Scientist: The target is an MGMT family protein from Brevibacterium: MDELRAELVLRAAESVPAGRIAPYGMLGRITGTGARFVGRVMAVYGREVPWWRVTNAKGELPPELLTRAREKWHLEGIPLDPPSARIRRCLADEDELRCRWEPRITDIVGATDPVDAGDRTTTEGGP

The starting binder is this antibody Fv: VH: EVQLVESGGGVVQPGGSLRLSCVASGFTSNARTLNWVRQAPGKGLEWVAFVGKYEKLIYYAESVRGRFTISRDDSKNTVFLQMDSLRPEDTAIYYCAKFQLISKYSPGGYYFAHWGQGTLVTVSS VL: QSALTQPASVSGSPGQSITISCTGTTSDVGGLKYVSWYQQHPGKAPKAIIFDVSKRPSGISNRFSGSKFGNTASLTISGLQAEDEADYYCAAPISSVSALFGGGTKVTVL

Co-folded model of the target and the binder:
Amino acid sequence: MDELRAELVLRAAESVPAGRIAPYGMLGRITGTGARFVGRVMAVYGREVPWWRVTNAKGELPPELLTRAREKWHLEGIPLDPPSARIRRCLADEDELRCRWEPRITDIVGATDPVDAGDRTTTEGGP
Amino acid sequence: EVQLVESGGGVVQPGGSLRLSCVASGFTSNARTLNWVRQAPGKGLEWVAFVGKYEKLIYYAESVRGRFTISRDDSKNTVFLQMDSLRPEDTAIYYCAKFQLISKYSPGGYYFAHWGQGTLVTVSS
Amino acid sequence: QSALTQPASVSGSPGQSITISCTGTTSDVGGLKYVSWYQQHPGKAPKAIIFDVSKRPSGISNRFSGSKFGNTASLTISGLQAEDEADYYCAAPISSVSALFGGGTKVTVL
């Protein structure tokens, strides 16, 4: 598994606000990795982050986690019982989540390096 | 400006222990990932260990596994390398170094963008 | 088997161009798709001069260029100057967090 990409995914999961849900696909788009990779990262490393805020597209978690997840969901006001009708009411905003995530990864990516920052002396648009 | 400053090097007998520190500054957030890279006298560079933000994201070179322990104190922006059961072949300058990803949005590698000045560890027999 | 092989030394006269090779010994390393290069002056820490095969960090002279062909990466120093006299290391990831360094090349400016 790509451990640096796993670090980036875990930091995105940690950026999900209390009371909100991010589907694997949303975190995959934010981190540029994909839903399958996010799911694998959460399965292996997810216990160190707010894992109850990260679900599949239907708002589901593995059955063995549900008792603990319901406790966390009640504390944060997350209405996932029944899950599919309520996930839209607690979805994190993808753009807001990206904005919360980007400052939390600057130690790895760098805010001003040419890899992601573009030309530091020009405001020409990207493609 | 990003800075990494190592300390804690010294002279120790085989089987002894040392604890190295690396203080990071100049990042826009806490330095959450860090590496140790060593250079034996007159030789090349060898990656030693990595620590991420998360407990399970800690990795060691096979040559030091079980003898070295990397840890962190986020309140002080400091990474530690506890070196136990030291051997003469562990004699080296130890650098802390920081990865930078090539791109956050595409598959890619990394490179060691930032280096400290190093701290010398001598294990004399 | 993972190894990065560099020549032990390369020399050139001021103003010339020199090239340092870095060759992987297996396809496991031979990706070299994220090869990076480091300059180290005596008594100093390494400094990144090339990453991602051919990109330069901010502040690195355009006299340094990198390329890759097959299992060989190359660092070229054009307009060789006295301050280019140093040791040069290639590096490539062998996992997402571990890296392999070449044995280093001493550059001498004649």

Where does it sit?

Colleague: Against the target's N-terminal helix, the region from Tyr45 to Val49, and a helix and loop running from Trp101 onward. Numbering is sequential along each chain, not an antibody scheme. All structures and outcomes here are computed, not measured.

Scientist: What does heavy-chain Arg32→Tyr do, in CDR-H1?

Colleague: Arg32 lies against target Arg11 and Asp107, with a backbone hydrogen bond to the latter. The substitution is predicted to strengthen binding and becomes the incumbent, our best design so far. Tyrosine keeps that bond and the Arg11 contact, while heavy-chain Thr33 gains a backbone bond to Asp107. Removing a positive charge beside Arg11 probably relieves repulsion.

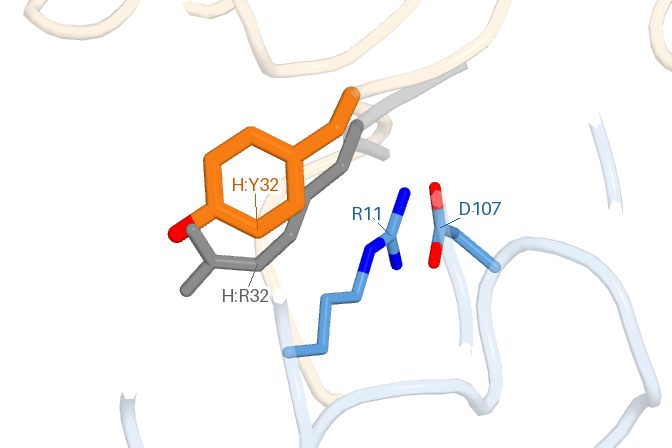
Heavy-chain Arg32→Tyr near Arg11 and Asp107, with the old side chain gray, the new one orange and target residues blue. In every panel, a dashed line is a polar contact in that particular model; the description keeps to bonds found in a majority of the models.

Scientist: And heavy-chain Tyr110→Arg with light-chain Ser96→Val?

Colleague: Tyr110, in CDR-H3, rests on target Leu4. Ser96, in CDR-L3, touches Asp2 and hydrogen-bonds to Glu3. Predicted affinity falls sharply, so the incumbent stays. The variant cannot be placed reliably. Putting charge against leucine or losing serine's hydroxyl could each be costly, but this step cannot separate them.

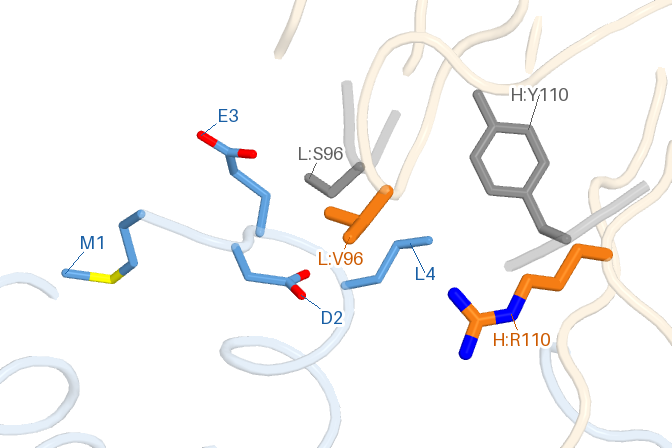
Light-chain Ser96→Val and heavy-chain Tyr110→Arg, laid onto the earlier pose beside target Met1 through Leu4.

Scientist: What about heavy-chain Asn30→Lys with light-chain Phe51→Ser?

Colleague: Asn30, in CDR-H1, grazes target Asp107, and Phe51, in the framework, grazes Asp116. Predicted affinity is about the same, and neither is kept. Lysine still only brushes Asp107, serine has no lasting contact, and heavy-chain Leu101 loses touch with target Val109. Both substituted positions appear peripheral.

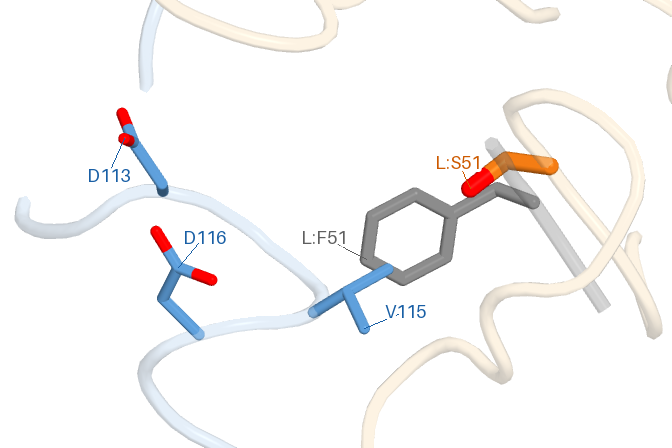
Light-chain Phe51→Ser with target Asp113, Val115 and Asp116.

Scientist: How does heavy-chain Tyr59→Arg with Phe99→Ile fare?

Colleague: Tyr59, in CDR-H2, hydrogen-bonds to target Glu3 and Tyr45, while Phe99, in CDR-H3, leans on Leu4. The pair comes out ahead in the prediction and becomes the incumbent. Arginine forms a salt bridge with Glu3 and keeps the Tyr45 bond, and isoleucine still meets Leu4. The pose shifts, bringing heavy-chain Leu57 against target Ala6. Charge pairing is a plausible reason, though neither substitution can take the credit alone.

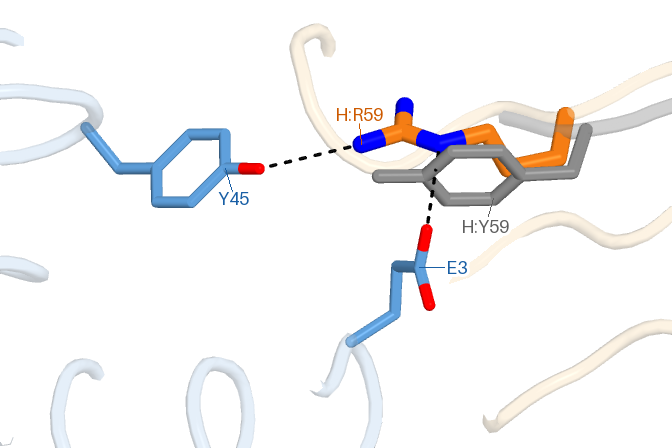
Heavy-chain Tyr59→Arg with target Glu3 and Tyr45.

Scientist: Then heavy-chain Tyr54→Met with light-chain Ser95→Leu?

Colleague: Tyr54, in CDR-H2, nestles among target Glu7, Leu10, Arg11, Glu14, Glu48 and Val49, hydrogen-bonding to Glu14 and the backbone of Leu10 and Arg11. Ser95, in CDR-L3, only skims Glu3. This variant is predicted to bind far more weakly and is dropped. No dependable pose emerges. Methionine lacks both ring and hydroxyl, making it the likelier cause, although the bulkier leucine may contribute.

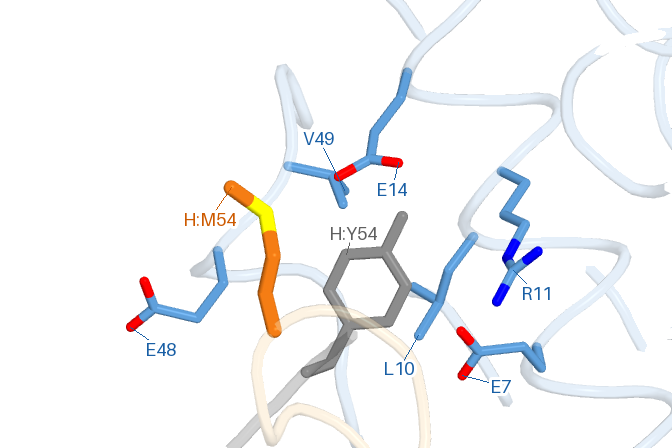
Heavy-chain Tyr54→Met among target Glu7, Leu10, Arg11, Glu14, Glu48 and Val49.

Scientist: What happens with heavy-chain Tyr105→Lys?

Colleague: In the incumbent, this CDR-H3 tyrosine has only a glancing contact with target Glu102. The prediction comes out level, and tyrosine stays. The pose shifts, and lysine just reaches Arg5. Elsewhere, heavy-chain Ile99 gains target Ile108 while heavy-chain Leu101 loses target Leu8, among other exchanges that may cancel out.

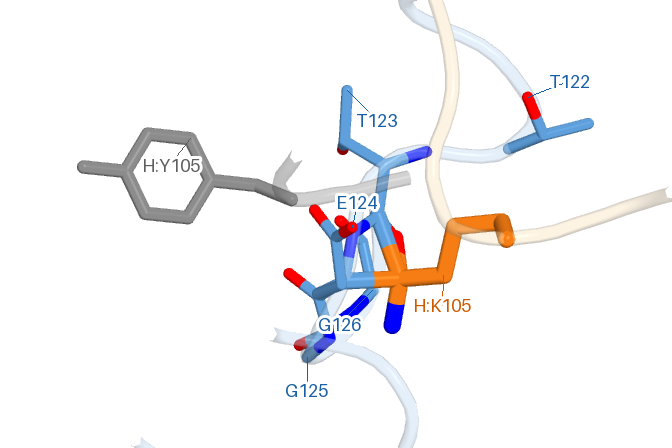
Heavy-chain Tyr105→Lys, with the old binder laid onto the new pose and target Thr122 through Gly126 drawn.

Scientist: And light-chain Val97→Pro?

Colleague: Val97, in CDR-L3, sits against target Glu3 and Leu4. The substitution is expected to enhance affinity and joins the incumbent. Proline touches the same residues, and heavy-chain Phe50 gains contact with Glu3. However, heavy-chain Tyr32 loses its Arg11 contact and backbone bond to Asp107, and heavy-chain Ser29 loses a bond to target Thr106. The contacts don't readily explain the gain; proline may stiffen the loop in a useful shape.

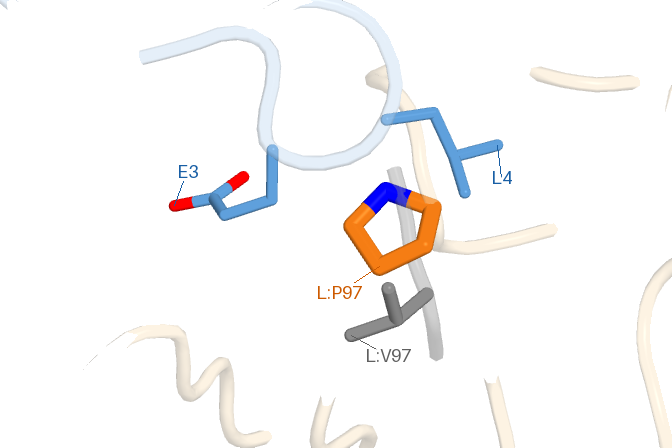
Light-chain Val97→Pro against target Glu3 and Leu4.

Scientist: What does heavy-chain Tyr105→Lys do in this background?

Colleague: Tyr105 now has no persistent target contact. Predicted affinity is essentially unchanged, so the incumbent stands. Lysine finds no partner either, which probably explains the tie, although heavy-chain Lys56 picks up contact with target Tyr45.

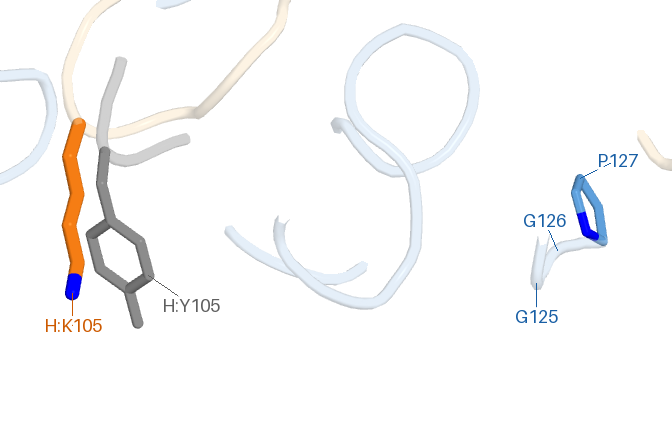
Heavy-chain Tyr105→Lys with target Gly125, Gly126 and Pro127.

Scientist: How about heavy-chain Tyr110→Phe?

Colleague: Tyr110 still rests on target Leu4. The variant is predicted to bind about as tightly and is not adopted. Phenylalanine keeps that contact, though light-chain Ser96 loses a hydrogen bond to the Leu4 backbone. The ring seems sufficient against this nonpolar side chain, with the hydroxyl dispensable.

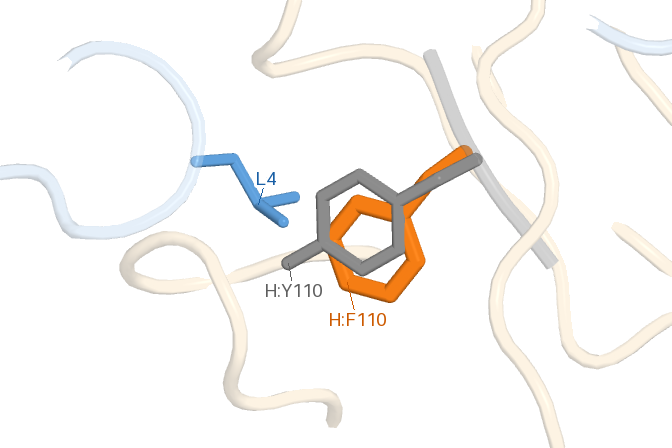
Heavy-chain Tyr110→Phe beside target Leu4.

Scientist: What of heavy-chain Lys56→Asn?

Colleague: Lys56, in CDR-H2, sits near the similarly charged target Arg47 and makes a backbone hydrogen bond to Glu48. No real change in affinity is expected, and lysine stays. Asparagine touches Tyr45 but lacks the Glu48 bond. One repulsion goes, yet heavy-chain Lys53 now lies near target Arg11 and heavy-chain Glu55 near Glu48, so the like-charge pairings may offset any benefit.

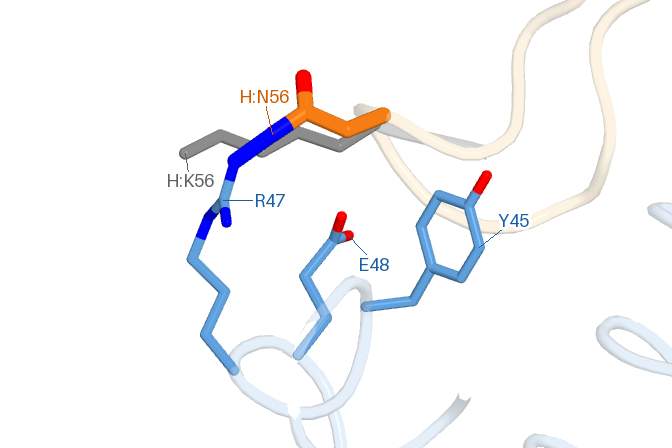
Heavy-chain Lys56→Asn with target Tyr45, Arg47 and Glu48.

Scientist: And heavy-chain Lys56→Leu?

Colleague: That replaces the same lysine, beside Arg47 and bonded to Glu48. It comes out behind in the prediction and is set aside. Leucine keeps the backbone bond and presses against Tyr45, Arg47 and Glu48, but the pose shifts and heavy-chain Tyr54 loses its packing against target Glu14. Since asparagine is tolerated, losing the charge is an unlikely cause. A branched, nonpolar side chain may fit this polar patch poorly and disturb Tyr54.

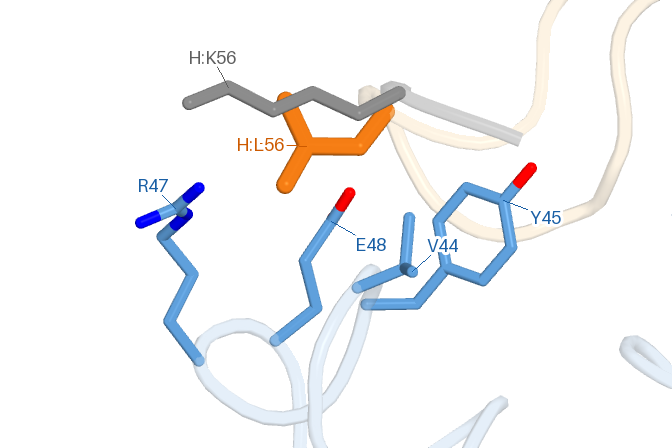
Heavy-chain Lys56→Leu with target Val44, Tyr45, Arg47 and Glu48.

Scientist: What about heavy-chain Tyr54→Pro with Arg59→His?

Colleague: Tyr54 holds its hydrogen-bonded niche around target Leu10, Arg11 and Glu14, and Arg59 pairs with Glu3. Together the substitutions are predicted to weaken binding greatly, and both are discarded. Proline reaches only Leu10 and Glu48, without tyrosine's hydrogen bonds. Histidine hydrogen-bonds to Glu3 but forms no salt bridge. Both variants lacking Tyr54 fare very badly, which points to that residue, though each carries another substitution.

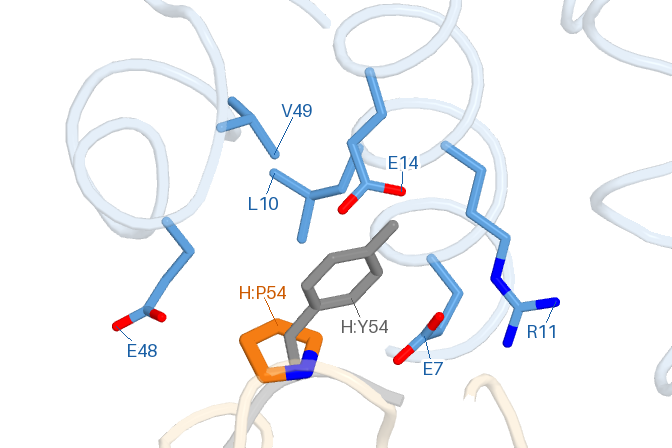
Heavy-chain Tyr54→Pro among target Glu7, Leu10, Arg11, Glu14, Glu48 and Val49.

Scientist: How does heavy-chain Tyr105→Val do?

Colleague: The tyrosine has no stable partner on the target. Predicted affinity holds steady, and the incumbent remains. Valine has no partner either. With aromatic, charged and small nonpolar residues all comparable, this position seems to contribute little.

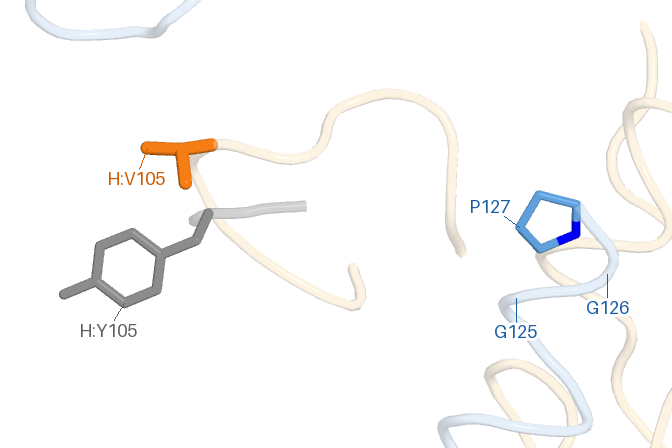
Heavy-chain Tyr105→Val with target Gly125, Gly126 and Pro127.

Scientist: And light-chain Lys33→Ser?

Colleague: Lys33, in CDR-L1, makes no consistent target contact. The two designs tie in the prediction, so lysine is retained. Serine also stays clear of the target, presumably leaving the interface little affected.

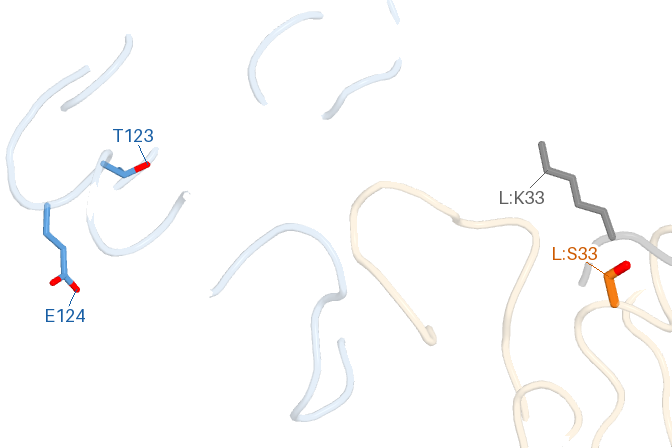
Light-chain Lys33→Ser with target Thr123 and Glu124.

Scientist: Which design is best overall?

Colleague: The one carrying heavy-chain Arg32→Tyr, Tyr59→Arg and Phe99→Ile with light-chain Val97→Pro. It is predicted to bind far more tightly than the start, with a confidently modelled interface. Its sequence is: VH: EVQLVESGGGVVQPGGSLRLSCVASGFTSNAYTLNWVRQAPGKGLEWVAFVGKYEKLIRYAESVRGRFTISRDDSKNTVFLQMDSLRPEDTAIYYCAKIQLISKYSPGGYYFAHWGQGTLVTVSS VL: QSALTQPASVSGSPGQSITISCTGTTSDVGGLKYVSWYQQHPGKAPKAIIFDVSKRPSGISNRFSGSKFGNTASLTISGLQAEDEADYYCAAPISSPSALFGGGTKVTVL

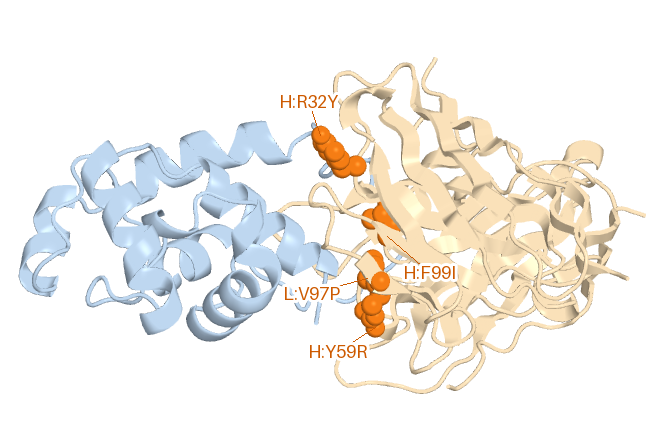
The whole final complex, with the target pale blue, the binder pale orange and side chains that differ from the start as orange spheres.

Scientist: So what does this target want from a binder?

Colleague: The predictions favor tyrosine at heavy-chain 54, packing and hydrogen-bonding around target Leu10, Arg11 and Glu14. They favor nonpolar surfaces around target Leu4, supplied by heavy-chain Phe50, Ile99, Leu101, a ring at 110 and light-chain Pro97. Leu101 also grips target Ile108 through packing and a backbone bond.

The best model pairs heavy-chain Arg59, Lys53 and Lys104 with target Glu3, Glu14 and Glu102, respectively, and has light-chain Ser96 hydrogen-bonding near the target's N-terminus. Several of these residues are never varied alone, so their importance is inferred. Heavy-chain 105 and light-chain 33 look permissive.

The predictions argue against arginine at heavy-chain 32, near target Arg11, and leucine at heavy-chain 56, where polar residues do better. From paired substitutions, they also caution against replacing heavy-chain Tyr54, putting charge against target Leu4, or removing the hydroxyl of light-chain Ser96.